The target was a putative sigma 54 modulation protein/30S ribosomal protein S30EA from Methylococcaceae: MIIDIQARNFSLTEALRGYVVKRINSALTGNNDYIQRIVVRLSDVNGPKGGIDKRCHIQVVIPHQPDVVIDDVECNLYAAVDIAANRAGCTVSRHVAKYRRHNRSMRSFDSSMSPV

The starting design was an 86-residue minibinder: MTLEEFFDEFRRRMEEARRRRGLERARLRARLVVFENGFIAFSLEVDEDGDTYTSAIAFKAADLDDDIFRSIIRTFIRMLDEIARR

Computed backbone of the complex, before any changes:
């Protein structure tokens, strides 16, 4: 599993890097075999006005399928990472479960008709 | 190659890429980060004229090979290309 972490307009601290890796691994490691790359983009979208201004954008690249894209904005960057990672994990798991159901049906049929 | 050799080569290639792209005012800071869960990261921070760009690519240390290393290099080179076009 490759996790690409990008940050704009602030330094990516060691603590934040570790937190992102930990949360992404925790949310997605169960589906690692289906994932080519995970791109996490962190930014501060509102500048000096503050408020809800910390963005976490997660793109999960799955071979031969549309990317799973999650985008969350919170007032706290760790909260944005938490929420986005959880949503990415849930979305990927639903996608994989659908793929497994289809493949079980097709693989059983293929095995009886066209063994490889 | 060892992890240290891969990281040394990473640093060398990033500095060479900076020079080739004419990023004379850019300061590059490369870091090797080791996590407790078997992940490591190559990290690059680029400071240019008050703007900061950071990318870190994390992967399991056991998976490091020439293919992953080339992928890492391409990703960071793309970042430098984007900065140079600004």
């Amino acid at each position: 599993m490759i996790i690409d972490i990008q940050a704009r307009n602030f330094s990516l601290t060691e603590a934040l890097r570790g937190y992102v890796v930990k949360r992404i691994n925790s949310a997605l490691t169960g589906n690692n075999d289906y994932i080519q790359r995970i791109v996490v983009r962190l930014s501060d979208v509102n500048g000096p006005k503050g408020g809800i201004d910390k963005r976490c954008h997660i793109q999960v690249v799955i071979p031969h399928q549309p990317d799973v894209v999650i985008d969350d904005v919170e007032c706290n960057l760790y909260a944005a990472v938490d929420i986005a990672a959880n949503r990415a994990g849930c979305t990927v798991s639903r996608h994989v479960a659908k793929y497994r159901r289809h493949n079980r049906s097709m693989r059983s049929f293929d095995s009886s008709m066209s063994p490889v | 190659m060892t992890l240290e050799e891969f990281f040394d080569e990473f640093r060398r290639r990033m500095e060479e890429a900076r020079r080739r792209r004419g990023l004379e005012r850019a300061r590059l800071r490369a870091r090797l980060v080791v996590f407790e869960n078997g992940f490591i990261a190559f990290s690059l921070e680029v400071d240019e004229d008050g703007d900061t760009y950071t990318s870190a690519i994390a992967f399991k240390a056991a998976d490091l090979d020439d293919d992953i290393f080339r992928s890492i290099i391409r990703t960071f080179i793309r970042m430098l290309d984007e900065i140079a076009r600004r």

The binder's third strand paired with the target's N-terminal strand, with binder A58, A56, T54 and the loop residue T52 making backbone hydrogen bonds to target I3, I5, A7 and N9, respectively. Alongside, binder F35 and F39 rested against the target helix carrying R17, V21 and N25. Every structure and every effect on binding described here came from computation rather than experiment. Each mutant was built on the baseline, the best design up to that point.

## Mutant 1: T52S/T54S

T52S/T54S was predicted to leave binding about the same. Each mutation removed a methyl group while retaining a hydroxyl. Binder S54 kept the backbone bond to target A7 and the packing against target L12. Binder S52 lost its bond to target N9, while binder S55 gained one to the backbone of target I5, perhaps in compensation. The starting design remained the baseline.

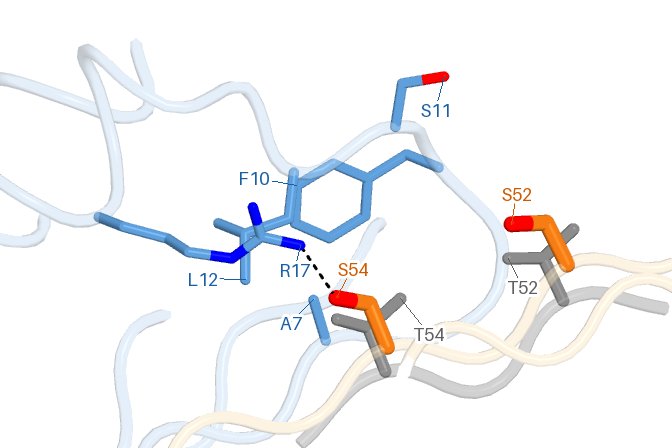
T52S/T54S, with old side chains in gray, new ones in orange, and target A7, F10, S11, L12 and R17 in blue. These views use one predicted model apiece and draw its polar contacts as dashes; some don't hold up in repeat predictions, and the text doesn't count them.

## Mutant 2: F39N/R86Y

F39N/R86Y was a far poorer predicted binder and was discarded. In the second strand, binder F39 had covered target I3, V21 and N25, while the binder's terminal R86 had sat near the like-charged target R8. The mutant could not be placed reliably on the target. Losing a large hydrophobic ring was a plausible cause, though neither mutation was tested alone.

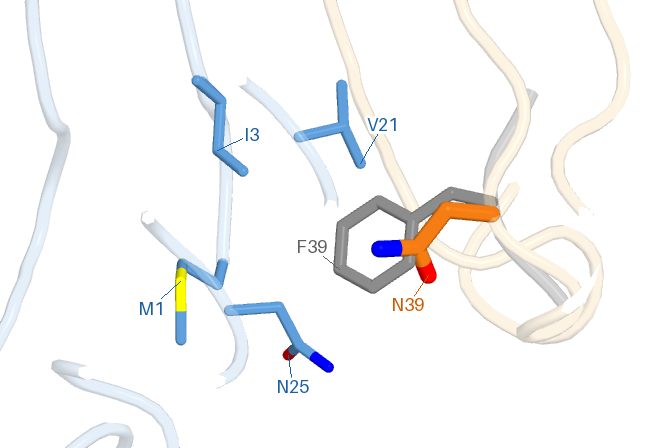
F39N, superimposed on the earlier design's pose, beside target M1, I3, V21 and N25.

## Mutant 3: I57V

I57V was computed to be neutral and was not retained. Both side chains lay against target D4 from the binder's third strand, suggesting that isoleucine's extra carbon added little.

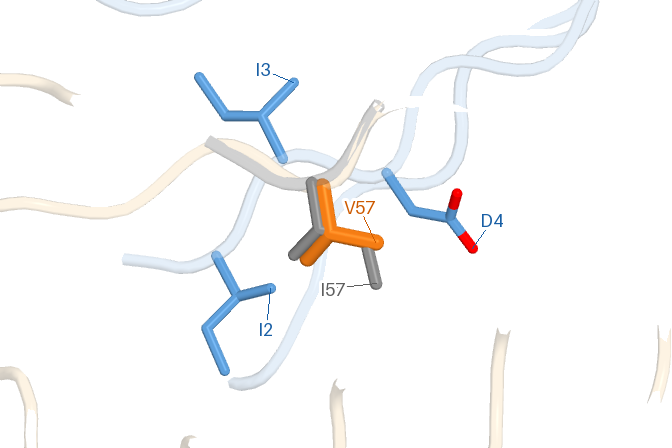
I57V beside target I2, I3 and D4.

## Mutant 4: T52P

T52P was predicted to strengthen binding and became the baseline. This loop position kept its backbone bond to target N9 and gained packing against target F10. Proline can still accept a hydrogen bond through its carbonyl, and its ring may have offered the aromatic neighbor a better nonpolar surface.

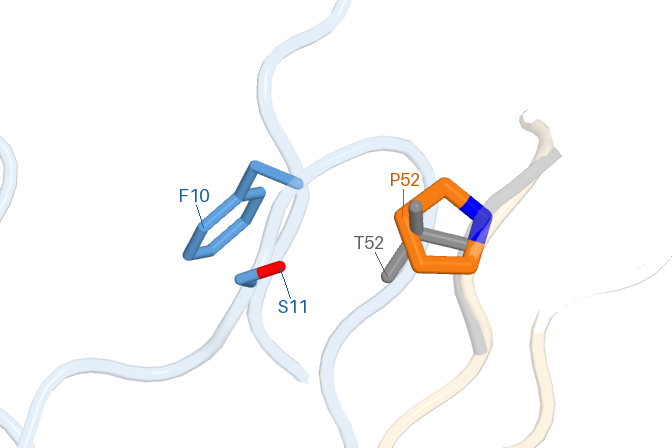
T52P next to target F10 and S11.

## Mutant 5: Y53W

Y53W was expected to help and was carried forward. Like tyrosine, tryptophan lay against target R8 from the third strand, and its broader ring may have suited arginine's flat, positive group better. Nearby, target N9 gained a hydrogen bond with binder D51 and packing with binder P52, so part of the benefit could have been indirect.

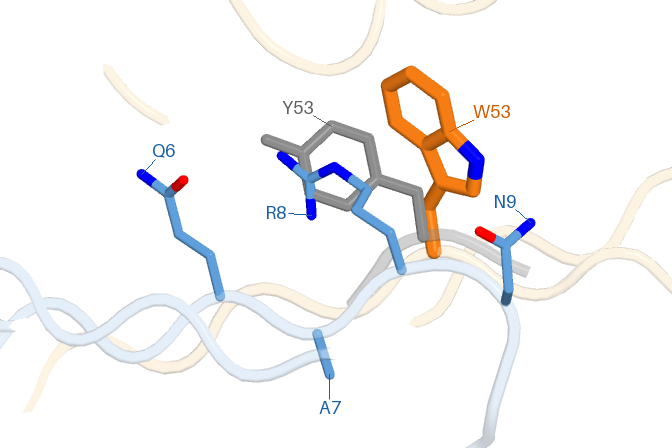
Y53W with target Q6, A7, R8 and N9.

## Mutant 6: E82D

With E82D, predicted binding hardly changed, and the baseline stood. Binder E82, in the second helix, had formed a salt bridge with target R8 in the starting design but only grazed it by this stage. The shorter aspartate made no consistent contact, and there had apparently been little to lose.

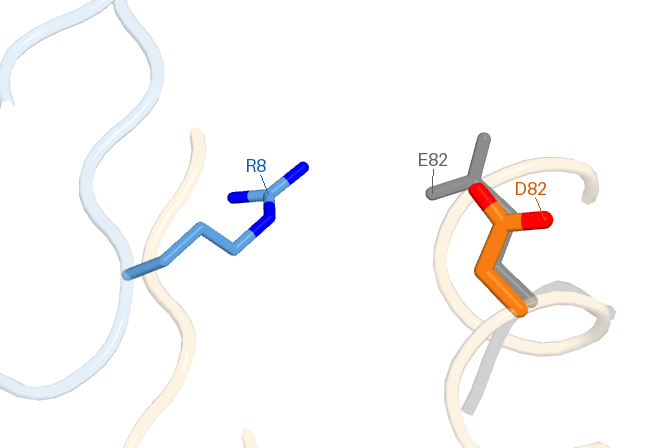
E82D and target R8.

## Mutant 7: S55R/S71D

S55R/S71D was computed to be favorable, and both mutations entered the baseline. In the third strand, binder S55 had only brushed the target, whereas R55 formed a salt bridge with target D4 and leaned on target Q6. In the second helix, S71D turned a hydrogen bond with target R37 into a salt bridge. Each new charge met its opposite, but their contributions were not separated.

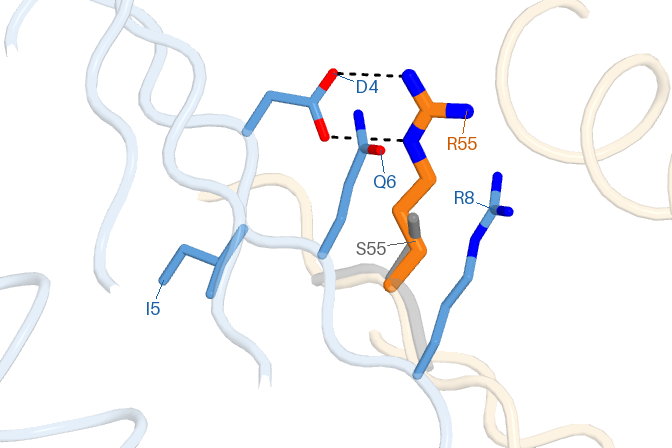
S55R opposite target D4, I5, Q6 and R8.

## Mutant 8: R55N

R55N was expected to bind about as well as the baseline, so arginine stayed. Asparagine gave up the salt bridge to target D4 and the packing on target Q6, but it hydrogen-bonded to target R8, as did the backbone of binder T54. One set of polar contacts seemed able to replace another.

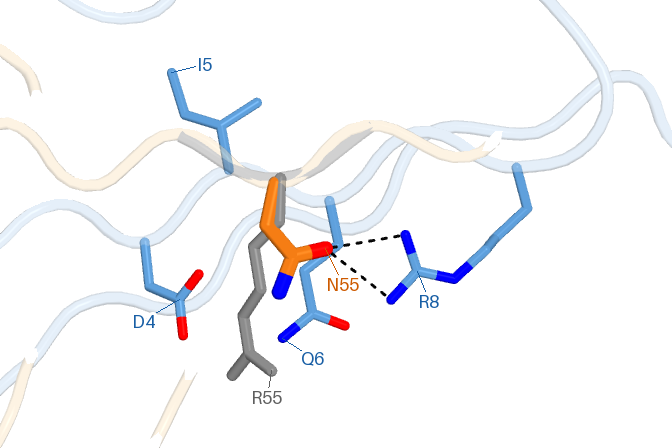
R55N with target D4, I5, Q6 and R8.

## Mutant 9: R55Y

R55Y was predicted to weaken binding greatly and was dropped. Tyrosine still touched target Q6 but lacked the salt bridge to target D4, and binder A56 lost its packing against target R17. Since asparagine had managed without that bridge, the likelier problem was a bulky ring that supplied no replacement bond and disturbed the neighboring fit.

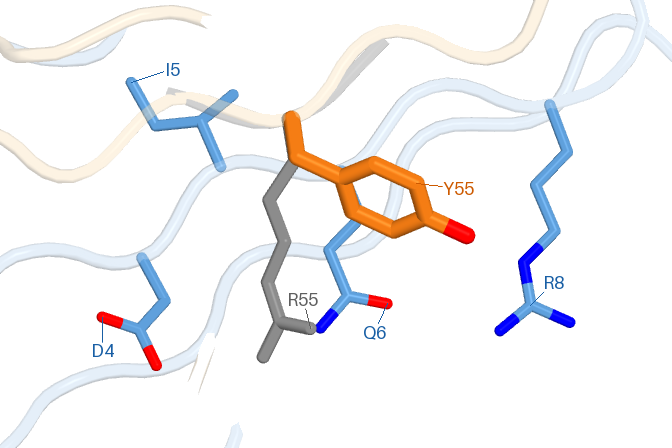
R55Y near target D4, I5, Q6 and R8.

## Mutant 10: E45H/A58Y

E45H/A58Y was computed to be strongly unfavorable and was rejected. In the second strand, E45H removed a hydrogen bond to target S11. Binder Y58 kept its backbone bond to target I3 and reached target I5, R17 and V21. However, binder F35 lost its packing on target G18 and V21, as did binder F39 on target I3. Tyrosine may have crowded out these phenylalanines, although histidine could have shared the blame.

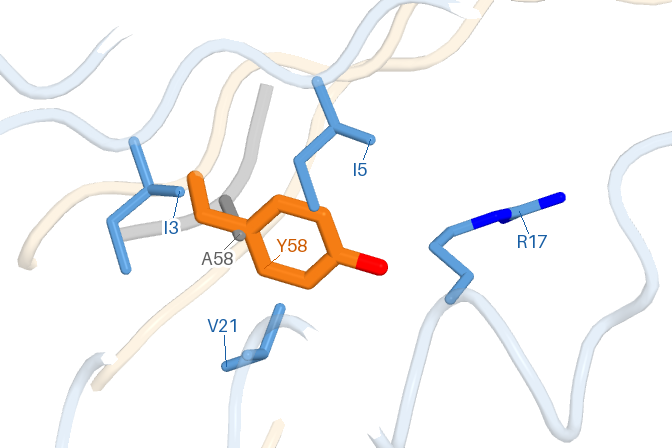
A58Y among target I3, I5, R17 and V21.

## Mutant 11: V33E/T54S

V33E/T54S was a better predicted binder and became the baseline. In the first strand, binder V33 had scarcely reached target R17. Glutamate packed against it and formed a salt bridge, despite the nearby negative charge of target E14. Binder S54 preserved threonine's contacts with target A7 and L12, and binder E45 gained packing on target S11. The salt bridge was the likeliest contributor, though V33E was never tested alone.

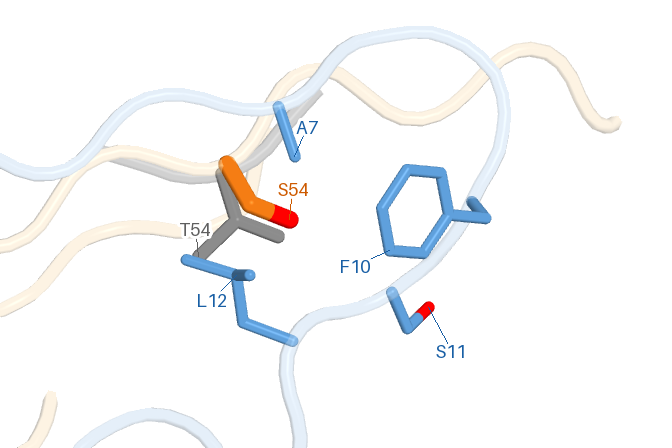
T54S beside target A7, F10, S11 and L12.

## Mutant 12: N37L

N37L was expected neither to help nor to hurt and was left out. The binder's loop asparagine had skimmed target V21, K22 and N25, and leucine skimmed only the last, apparently finding no hydrophobic site to fill. Binder F39 also lost its packing on target I3, without evident cost.

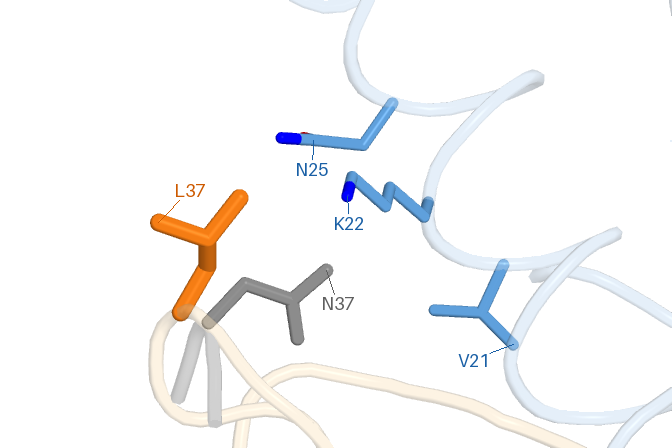
N37L near target V21, K22 and N25.

## Mutant 13: R31Q/P52T

R31Q/P52T made no clear difference to predicted binding, and the baseline held. In the first strand, glutamine replaced a positive charge near target R17 with a hydrogen bond to it. Binder T52 lost proline's packing on target N9 and F10 but added a hydrogen bond to the former. Because proline had earlier outperformed threonine, a gain and a loss may have canceled.

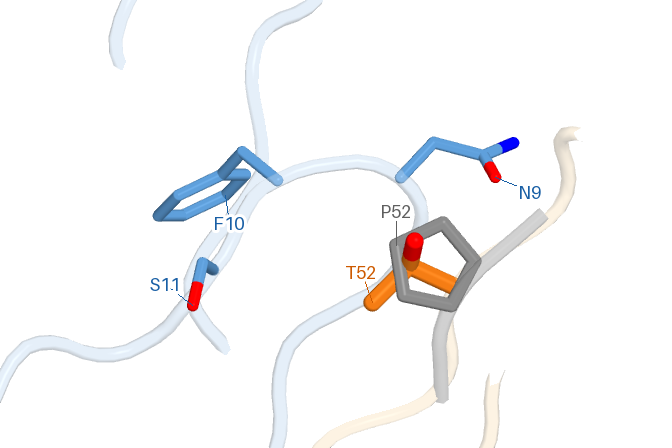
P52T with target N9, F10 and S11.

## Mutant 14: A56S/F59V

A56S/F59V, both in the third strand, was computed to be about neutral and was not adopted. Serine kept the backbone bond to target I5 but lost alanine's packing on target R17. Valine settled against target I2, whereas phenylalanine had only brushed target M1. These shifts may have balanced, or each may have mattered little.

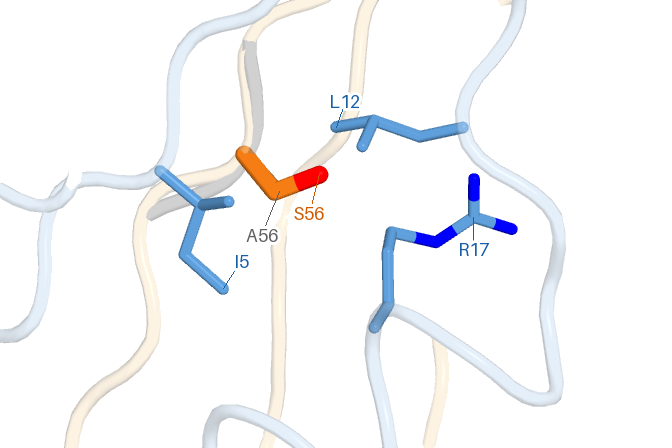
A56S among target I5, L12 and R17.

## Mutant 15: E45D/P52S

E45D/P52S was a comparable predicted binder, leaving the baseline unchanged. The shorter binder D45 no longer engaged target S11, and binder S52 lacked proline's packing on target N9 and F10. Extra hydrogen bonding to target N9, plus a salt bridge between binder D51 and target R8, may have made up the difference.

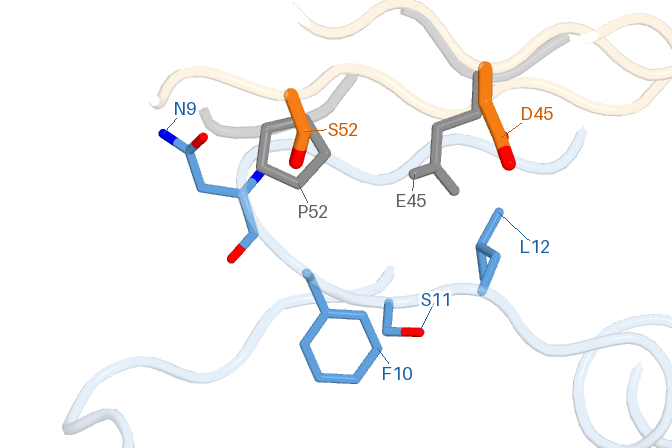
E45D/P52S beside target N9, F10, S11 and L12.

## Mutant 16: N37S/E45R

For N37S/E45R, binding was predicted to stay level, and neither mutation was kept. Binder S37 only grazed target N25, while binder R45 maintained a hydrogen bond to target S11 without glutamate's packing. A serine hydroxyl can both donate and accept hydrogen bonds, which may explain why the charge reversal was tolerated.

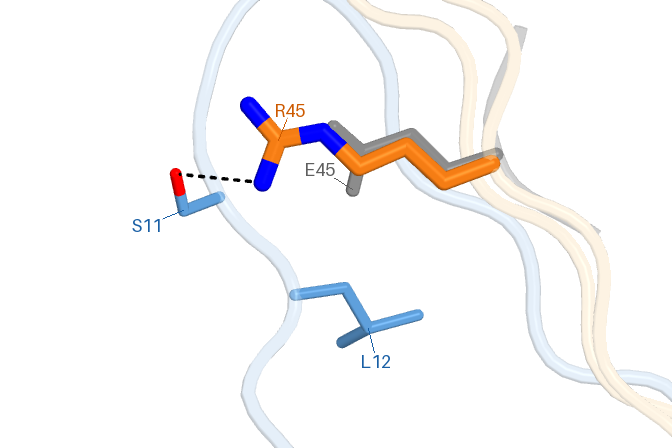
E45R next to target S11 and L12.

## Mutant 17: E33Y/S43W

E33Y/S43W was expected to be a weaker binder and was set aside. Tyrosine lay against target E14 and R17, replacing the salt bridge to the latter with a hydrogen bond. In the second strand, tryptophan also pressed on target R17, which serine had hardly reached. Meanwhile, binder F35, F39 and E45 lost packing on target R17, V21 and S11, respectively, suggesting that the added bulk displaced existing contacts.

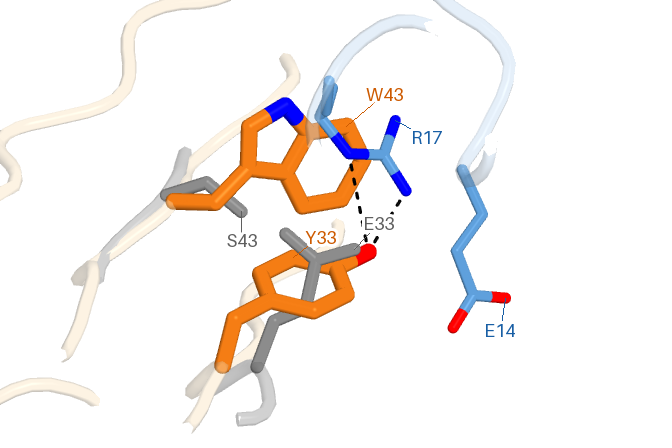
E33Y/S43W with target E14 and R17.

## What the predictions favored

The best design was mutant 11, which carried V33E/T52P/Y53W/T54S/S55R/S71D. It had a confidently modelled interface and was a far better predicted binder than the starting design.

Its sequence was: MTLEEFFDEFRRRMEEARRRRGLERARLRARLEVFENGFIAFSLEVDEDGDPWSRAIAFKAADLDDDIFRDIIRTFIRMLDEIARR

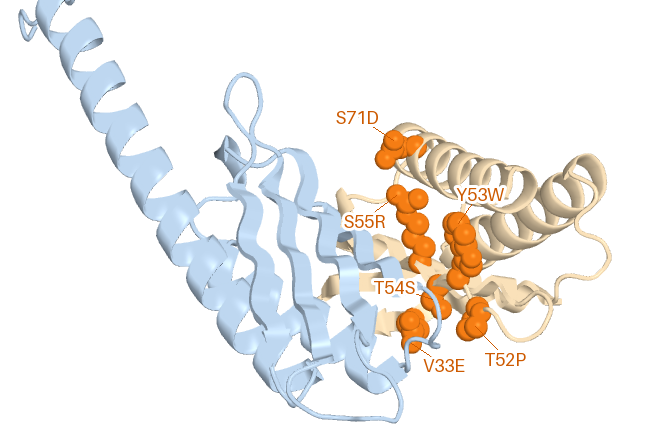
The final complex, with the target in pale blue, the binder in pale orange, and side chains that differ from the start as orange spheres.

The predictions favored a binder that paired its backbone with the target's N-terminal strand through positions 52, 54, 56 and 58, while binder F35 and F39 covered the target helix. Small side chains suited binder positions 54, 56 and 58. Tryptophan at 53 was favored against target R8, as was proline at 52 against target F10, although double mutants tolerated threonine or serine in place of that proline.

Around this core, the predictions favored complementary charges: binder E33 facing target R17, binder D71 facing target R37, and binder R55 facing target D4, though a hydrogen-bonding asparagine served about as well at 55. A long polar side chain of either charge at binder position 45 could reach target S11.

The predictions argued against tyrosine at binder position 55. With less certainty, because the mutations came in pairs, they also argued against replacing binder F39 with a small polar residue, or adding bulky aromatics at binder positions 33, 43 and 58, where new contacts came at the expense of existing packing on the target helix.